# Mutating a minibinder against a tRNA-binding domain-containing protein

The target is a tRNA-binding domain-containing protein from Candidatus Doudnabacteria.

Target sequence: MKFYIKWLKGFAGWTQPLPSGKGGDLRGRSSQNSALAPVMGDFPNVFVGEVLRVDKHPNADRLRLVAVSLGDRLVEPIVCGAFNFDVGDLVVLALPGAQIVRNIHTAEHEPFVLKKATIRGIESQGMICAAFELGAGSLTDKPEIVVVTKPVSPGAQFSSKMLE

Starting binder sequence: LSLDEMEDYMFNNTRPDLSYKEQNEFLFDKFKEMLKRDLPDYKNYSEEQLRELFIRFKIMMARYRKMSPEEKAAFRAQ

The two are predicted to dock like this:
Amino acid sequence: MKFYIKWLKGFAGWTQPLPSGKGGDLRGRSSQNSALAPVMGDFPNVFVGEVLRVDKHPNADRLRLVAVSLGDRLVEPIVCGAFNFDVGDLVVLALPGAQIVRNIHTAEHEPFVLKKATIRGIESQGMICAAFELGAGSLTDKPEIVVVTKPVSPGAQFSSKMLE
Amino acid sequence: LSLDEMEDYMFNNTRPDLSYKEQNEFLFDKFKEMLKRDLPDYKNYSEEQLRELFIRFKIMMARYRKMSPEEKAAFRAQ
């Protein structure tokens, strides 16, 4: 049996986090975040992801549970009320700690920092963004999210150029 | 089709004429060709099961590509 077949069959709980954060001696990584010079359109903790699975929310007919790949990791469940996307689409995923530019749910549309939220009994691990929440486009009457049509790899940090 | 060829297709933008979704379906078809060759009980797998294996494969390849040579060797030894 080819060794990659062994990996695929022995892959324990693909929904489980990889054992990470072990004290491996990665100390030589000076990981210079100094490349974080302020650039208009930079979105820390906001990434492009691939939709891998969509399920019905067990407690709400207007919500779905979404699994999103960021390449080398999977983020799930994500609670989403939009239906304008499906498996295989690229979406914009904000993780906890991301600054959301405009709150779609308030009259002031104030910026806020995303936190994990429990929605109808399911703790959502992130937010799939609408264009309005990214500072682009107008508020719409329908719950719609951004589908990225450019050929961007999952895990790329979001930038406003990806919407053009 | 080799793992090196699959890695090239997955990470080096060899089909810029295709959308991401189209590239993903192209990759899935190539992955199925690999499985037909390398998985003795391939015909017993449903499309849903093959899609699940492909999801695992994409994540594993993304992680594997980032490993050091020592980490890759340890990973293969499991």

All structures and outcomes here are computed predictions, untested by experiment.

## I59R + R76I

What happens if the binder gains an arginine at 59 and loses one at 76? Predicted affinity falls. In the starting design, our baseline, Ile59 rests against target Trp14, and Arg76 against target Phe3. The candidate has no reliable pose, so we can only infer that a charge may suit position 59 poorly.

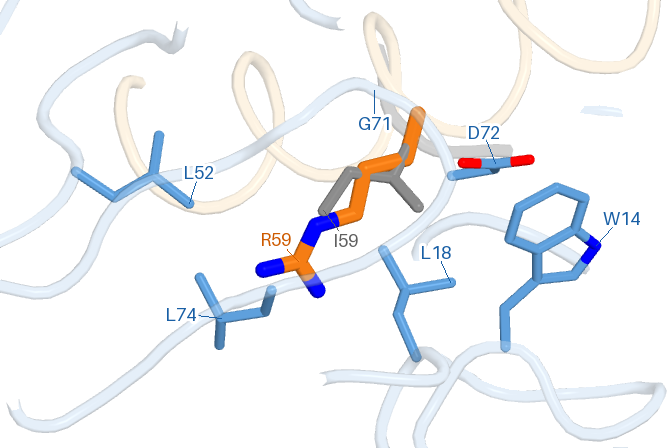
I59R near target Trp14, Leu52 and Leu74, with the old side chain gray, the new one orange and target residues blue. The close-ups each come from a single predicted structure, whose polar contacts are dashed; only those that persist from model to model count as bonds in the text.

## E52V + I55M + R76Y

How do three uncharged replacements fare? They are predicted to impair binding. In the baseline, Glu52, Ile55 and Arg76 meet target Trp14, Leu52 and Phe3, respectively. Those partners might seem to welcome more hydrophobic neighbors, but the candidate's placement is too uncertain to show what goes amiss.

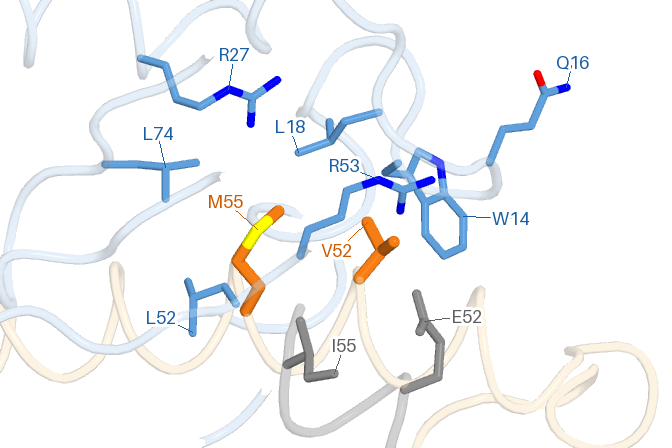
I55M and E52V among target residues including Trp14, Leu52 and Arg53.

## F31L + K58V + M60Q

What follows from shrinking Phe31 and Lys58 while making position 60 polar? The mutations are predicted to destabilize the complex. The baseline's Phe31 touches target Leu8, Met60 covers target Trp7 and Leu8, and Lys58 forms a salt bridge with target Glu50. No dependable pose emerges, but valine cannot make that bridge, and glutamine probably covers a nonpolar patch less well.

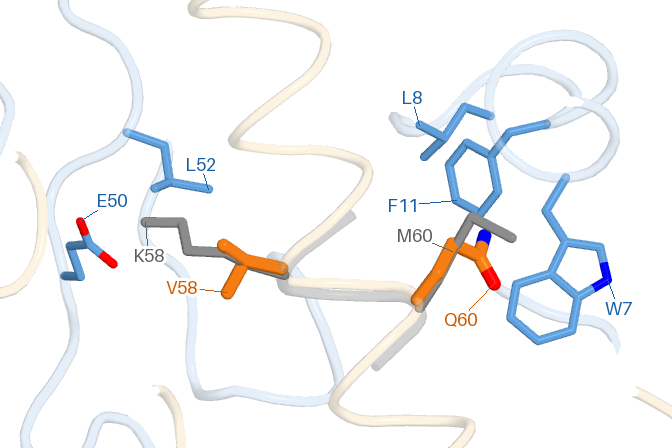
M60Q and K58V laid onto the baseline pose, near target Trp7, Leu8 and Glu50.

## R56D + R63L

Suppose two arginines in the binder's third helix become aspartate and leucine: what then? Predicted affinity drops. Arg56 hydrogen-bonds to the backbone of target Leu8, and Arg63 to that of target Asp72. Neither replacement side chain can donate such a bond, a plausible cost, although the candidate's pose is unresolved.

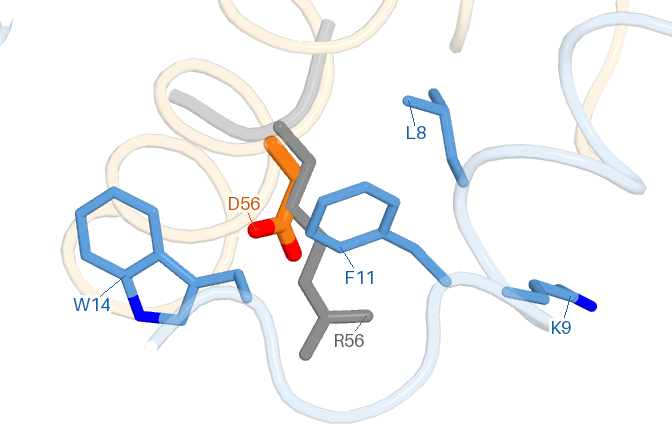
R56D laid onto the baseline pose, beside target Leu8, Lys9, Phe11 and Trp14.

## F31Q + D41Y + F57N

What if two phenylalanines turn polar and a loop aspartate becomes tyrosine? This is predicted to impair binding severely. Both baseline rings contact target Leu8, and Phe57 also meets target Tyr4, whereas Asp41 only grazes target Lys9. Losing hydrophobic cover is the likely problem, but there is no trustworthy pose to confirm it.

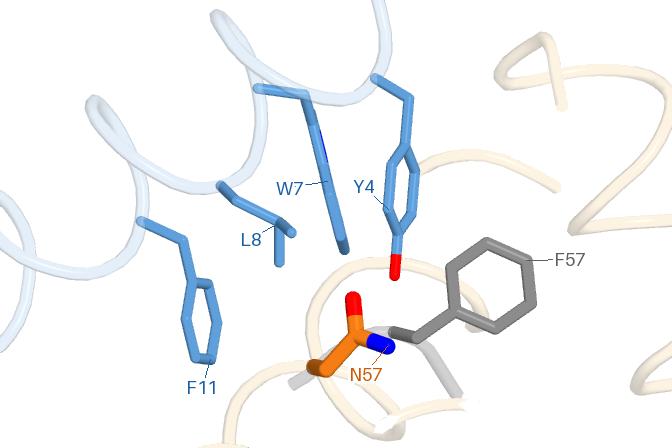
F57N beside target Tyr4, Trp7, Leu8 and Phe11.

## Y45G + L53F

Does it matter if one ring is removed and another added at the interface's edge? Predicted affinity declines. Tyr45 only brushes target Lys9, and Leu53 does the same to target Leu8. These faint contacts do not explain the result, and the candidate cannot be placed with confidence.

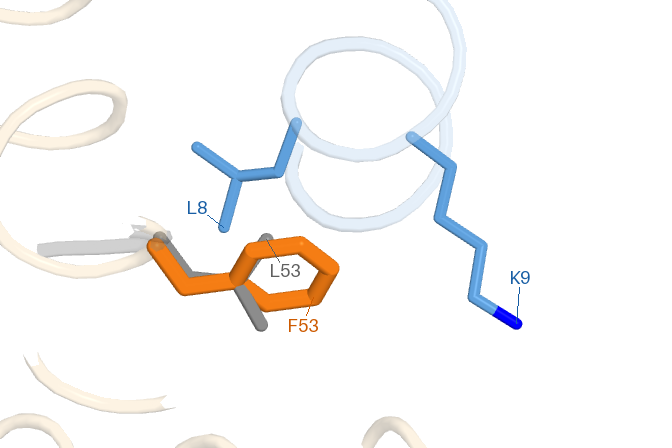
L53F laid onto the baseline pose, near target Leu8 and Lys9.

## D41Y + A62F

What do aromatic rings at 41 and 62 do? Predicted affinity rises sharply, and this candidate becomes the baseline. Ala62 touched target Asp72, while Phe62 spreads across target Leu52, Ser69, Gly71, Arg73 and Leu74. Tyr41 gives up the aspartate's faint touch on target Lys9 and finds no lasting partner.

The pose shifts too: binder Ile55 reaches target Val87 and Lys58 reaches target Leu52, while Lys21 loses its salt bridge to target Asp89. Filling a partly hydrophobic surface from position 62 is an attractive explanation, though the two mutations are not separated here.

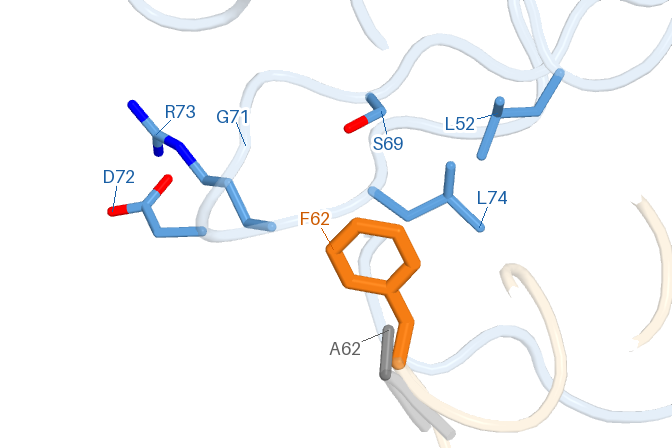
A62F near target Leu52, Ser69, Arg73 and Leu74, with the old binder laid onto the new pose.

## F11Y + I55A + F62I

What comes of adding a hydroxyl at 11 and trimming positions 55 and 62? Together they are predicted to improve binding, so all three carry forward. Ile62 keeps target Arg73 and Leu74 from the ring's wider footprint. Ala55 retains target Leu52 but releases Val87, and Tyr11 lightly touches target Asp72 as well as Gly71.

Elsewhere, the backbone of binder Met34 hydrogen-bonds to target Tyr4, and Lys66 bonds to the backbone of target Asp72. Smaller side chains may let the helices settle more comfortably, so broader contact at one position need not mean a better design.

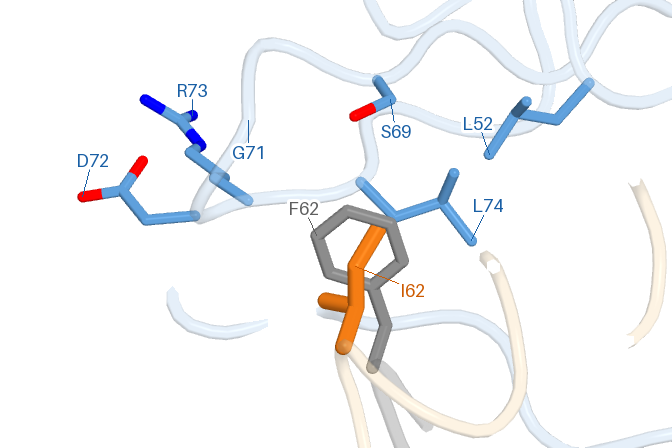
F62I beside target Leu52, Asp72, Arg73 and Leu74.

## R56L + K58W

How does the binder respond when two positive charges become hydrophobic side chains? The swap is predicted to destabilize the complex greatly. Leucine cannot reproduce Arg56's hydrogen bond to the backbone of target Leu8, nor tryptophan Lys58's salt bridge to target Glu50. With no credible pose to inspect, the loss of those polar anchors remains an inference.

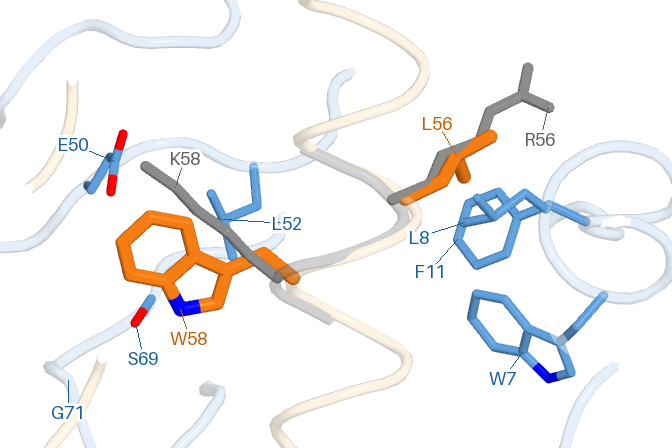
R56L and K58W laid onto the baseline pose, near target Leu8, Phe11, Glu50 and Leu52.

## R56K + I59V + I62L

Are three conservative mutations interchangeable with the originals? Predicted affinity falls. Lys56 keeps its charge and its contact with target Phe11, but loses target Leu8, hydrogen bond included. Val59 keeps target Leu52 and gains Trp7 while giving up Phe11 and Leu74. Leu62 adds target Asp72, yet binder Lys66 loses its bond to that residue's backbone.

Binder Arg63 also ends up near the like charge of target Arg53. Any of these changes could contribute, suggesting that shape matters alongside chemical class.

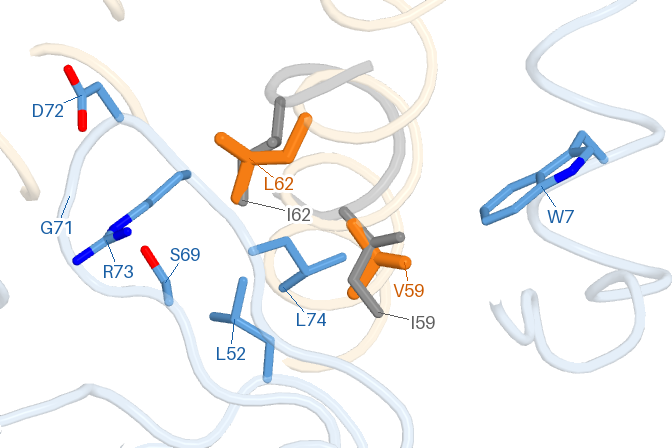
I62L and I59V among target Trp7, Leu52, Asp72, Arg73 and Leu74.

## Y45F + R76K + Q78D

What about adjusting a loop and the binder's tail? The result is predicted to impair binding. Phe45 loses the tyrosine's faint contact with target Lys9. Lys76 sits closer against target Phe3 than arginine did, but Asp78 abandons glutamine's contact with that ring and only skims target Lys6. Binder Arg56 also loses its packing against target Leu8, so the cost may lie away from the mutations.

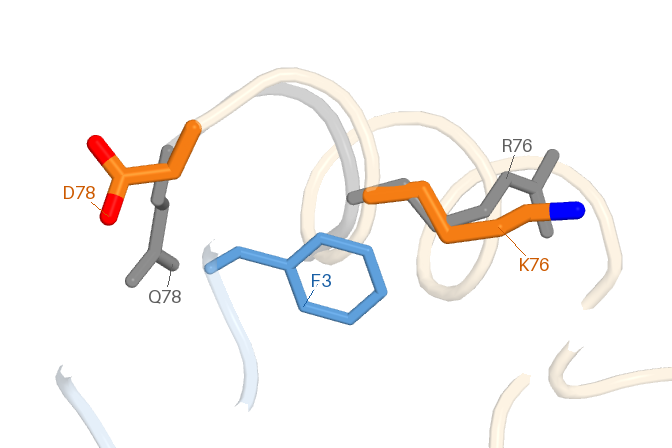
Q78D and R76K beside target Phe3.

## Y11S + F75W

Where does a smaller residue at 11 and a larger one at 75 leave us? Predicted affinity goes down. Ser11 loses the tyrosine's light contacts with target Gly71 and Asp72. Trp75 hardly reaches target Phe3, which Phe75 rested against, and the backbone bond from binder Met34 to target Tyr4 disappears. A larger ring does not guarantee closer packing.

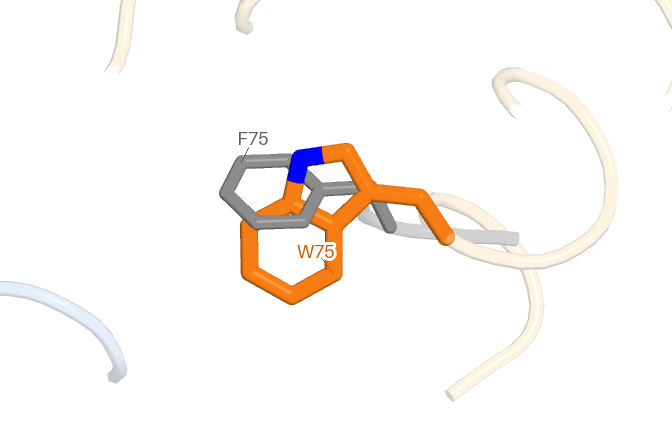
F75W with the old binder laid onto the new pose and no target residue near enough to draw.

## E52R + R63Y

What if arginine arrives at 52 and gives way to tyrosine at 63? The pair is predicted to stabilize the complex and joins the baseline. Glu52 had no consistent partner, whereas Arg52 forms a salt bridge with target Asp86. Arg63 by now only grazed target Trp7, while Tyr63 lies against target Leu26.

Binder Ile59 also trades target Phe11 for Trp7 and Arg53. Opposite charges meet and a ring finds a nonpolar neighbor, so either mutation could account for the gain.

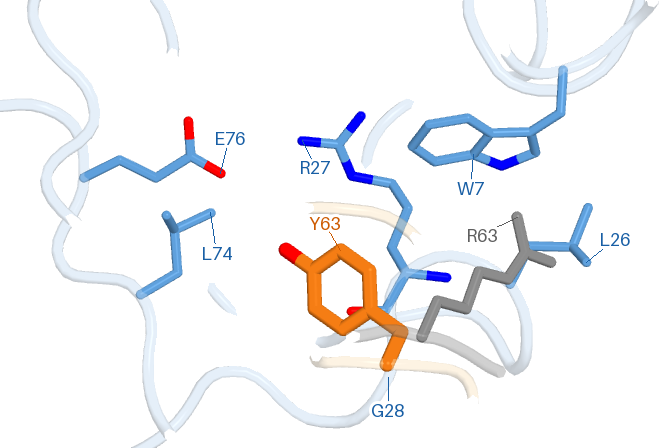
R63Y among target residues including Trp7, Leu26 and Leu74.

## M34Q + I59Y

What is the effect of offering hydrogen bonds from positions 34 and 59? Predicted affinity falls steeply. Both bonds do form: Gln34 bonds to target Tyr4, which methionine simply touched, and Tyr59 to target Glu76. But Tyr59 loses isoleucine's contacts with target Trp7 and Arg53, the pose shifts, and binder Asp38 lets go of target Tyr4. Binder Tyr11 also loses the bond it makes in this baseline to the backbone of target Gly71. The new bonds apparently cannot repay the disruption.

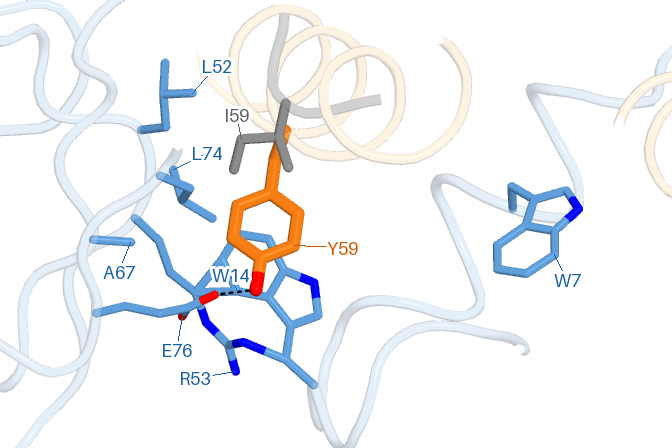
I59Y among target Trp7, Leu52, Arg53, Leu74 and Glu76.

## L53A + I62E + Y63A

What happens with alanines at 53 and 63 and a glutamate at 62? These mutations are predicted to impair binding, and the binder moves. Glu62 leaves target Arg73 and Leu74 for Thr149. Ala63 exchanges target Leu26 for Trp7, and Ala53 exchanges target Leu8 for Trp14, with a bond between backbones. Binder Tyr20 switches its hydrogen bond from target Glu50 to Glu144. The lost hydrophobic side chains probably helped hold the earlier arrangement.

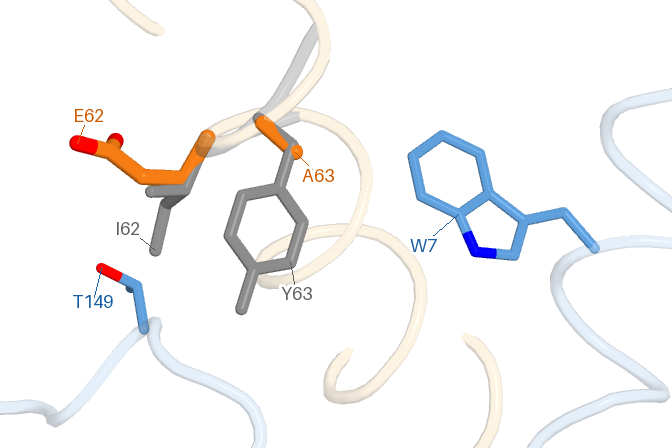
I62E and Y63A near target Trp7 and Thr149, with the old binder laid onto the new pose.

## D38N + L53F

How does neutralizing Asp38 while enlarging Leu53 turn out? It is predicted to destabilize the complex. Asn38 still touches target Lys2 and Ile5 but loses target Tyr4 and its hydrogen bond, perhaps because an amide is a weaker acceptor than a carboxylate. Phe53 only skims target Leu8, where leucine fitted closely, and the pose shifts. L53F has now appeared in two unfavorable candidates, though never alone.

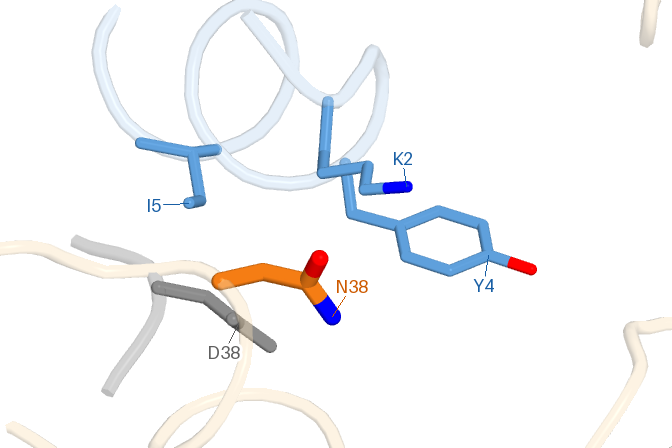
D38N beside target Lys2, Tyr4 and Ile5.

## What the predictions favor

The best design carries F11Y + D41Y + E52R + I55A + A62I + R63Y. Its modelled interface is confident, and its predicted binding is far better than the starting design's.

Final binder sequence: LSLDEMEDYMYNNTRPDLSYKEQNEFLFDKFKEMLKRDLPYYKNYSEEQLRRLFARFKIMMIYYRKMSPEEKAAFRAQ

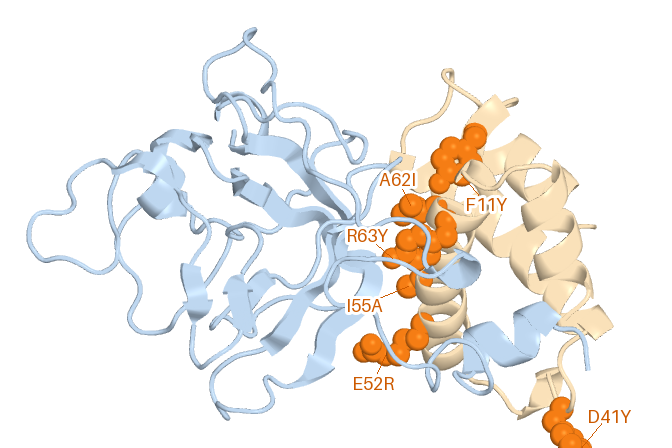
The final complex, with the target pale blue, the binder pale orange and side chains that differ from the start as orange spheres.

The predictions favor hydrophobic cover over two target regions. Binder Phe31, Met34, Leu53, Phe57, Met60 and Phe75 lie along the helix bearing target Phe3, Tyr4, Trp7 and Leu8. Binder Ala55, Ile59 and Ile62 cover the surface around target Leu52 and Leu74, with a small residue at 55 and branched ones at 59 and 62. Binder Tyr63 extends the cover to target Leu26.

Polar side chains are favored where they have specific partners. Binder Arg52 and Lys58 pair with target Asp86 and Glu50, while Tyr20 and Asp38 hydrogen-bond to target Glu50 and Tyr4. Binder Tyr11, Arg56 and Lys66 bond to the target backbone at Gly71, Leu8 and Asp72, respectively.

Since mutations always came in groups, the cautions about single positions are inferences. The predictions argue against replacing Arg56 or Lys58, putting charge at 59 or 62, making the cover over target Leu8 polar, and adding bulk or hydrogen bonds at the expense of an existing fit.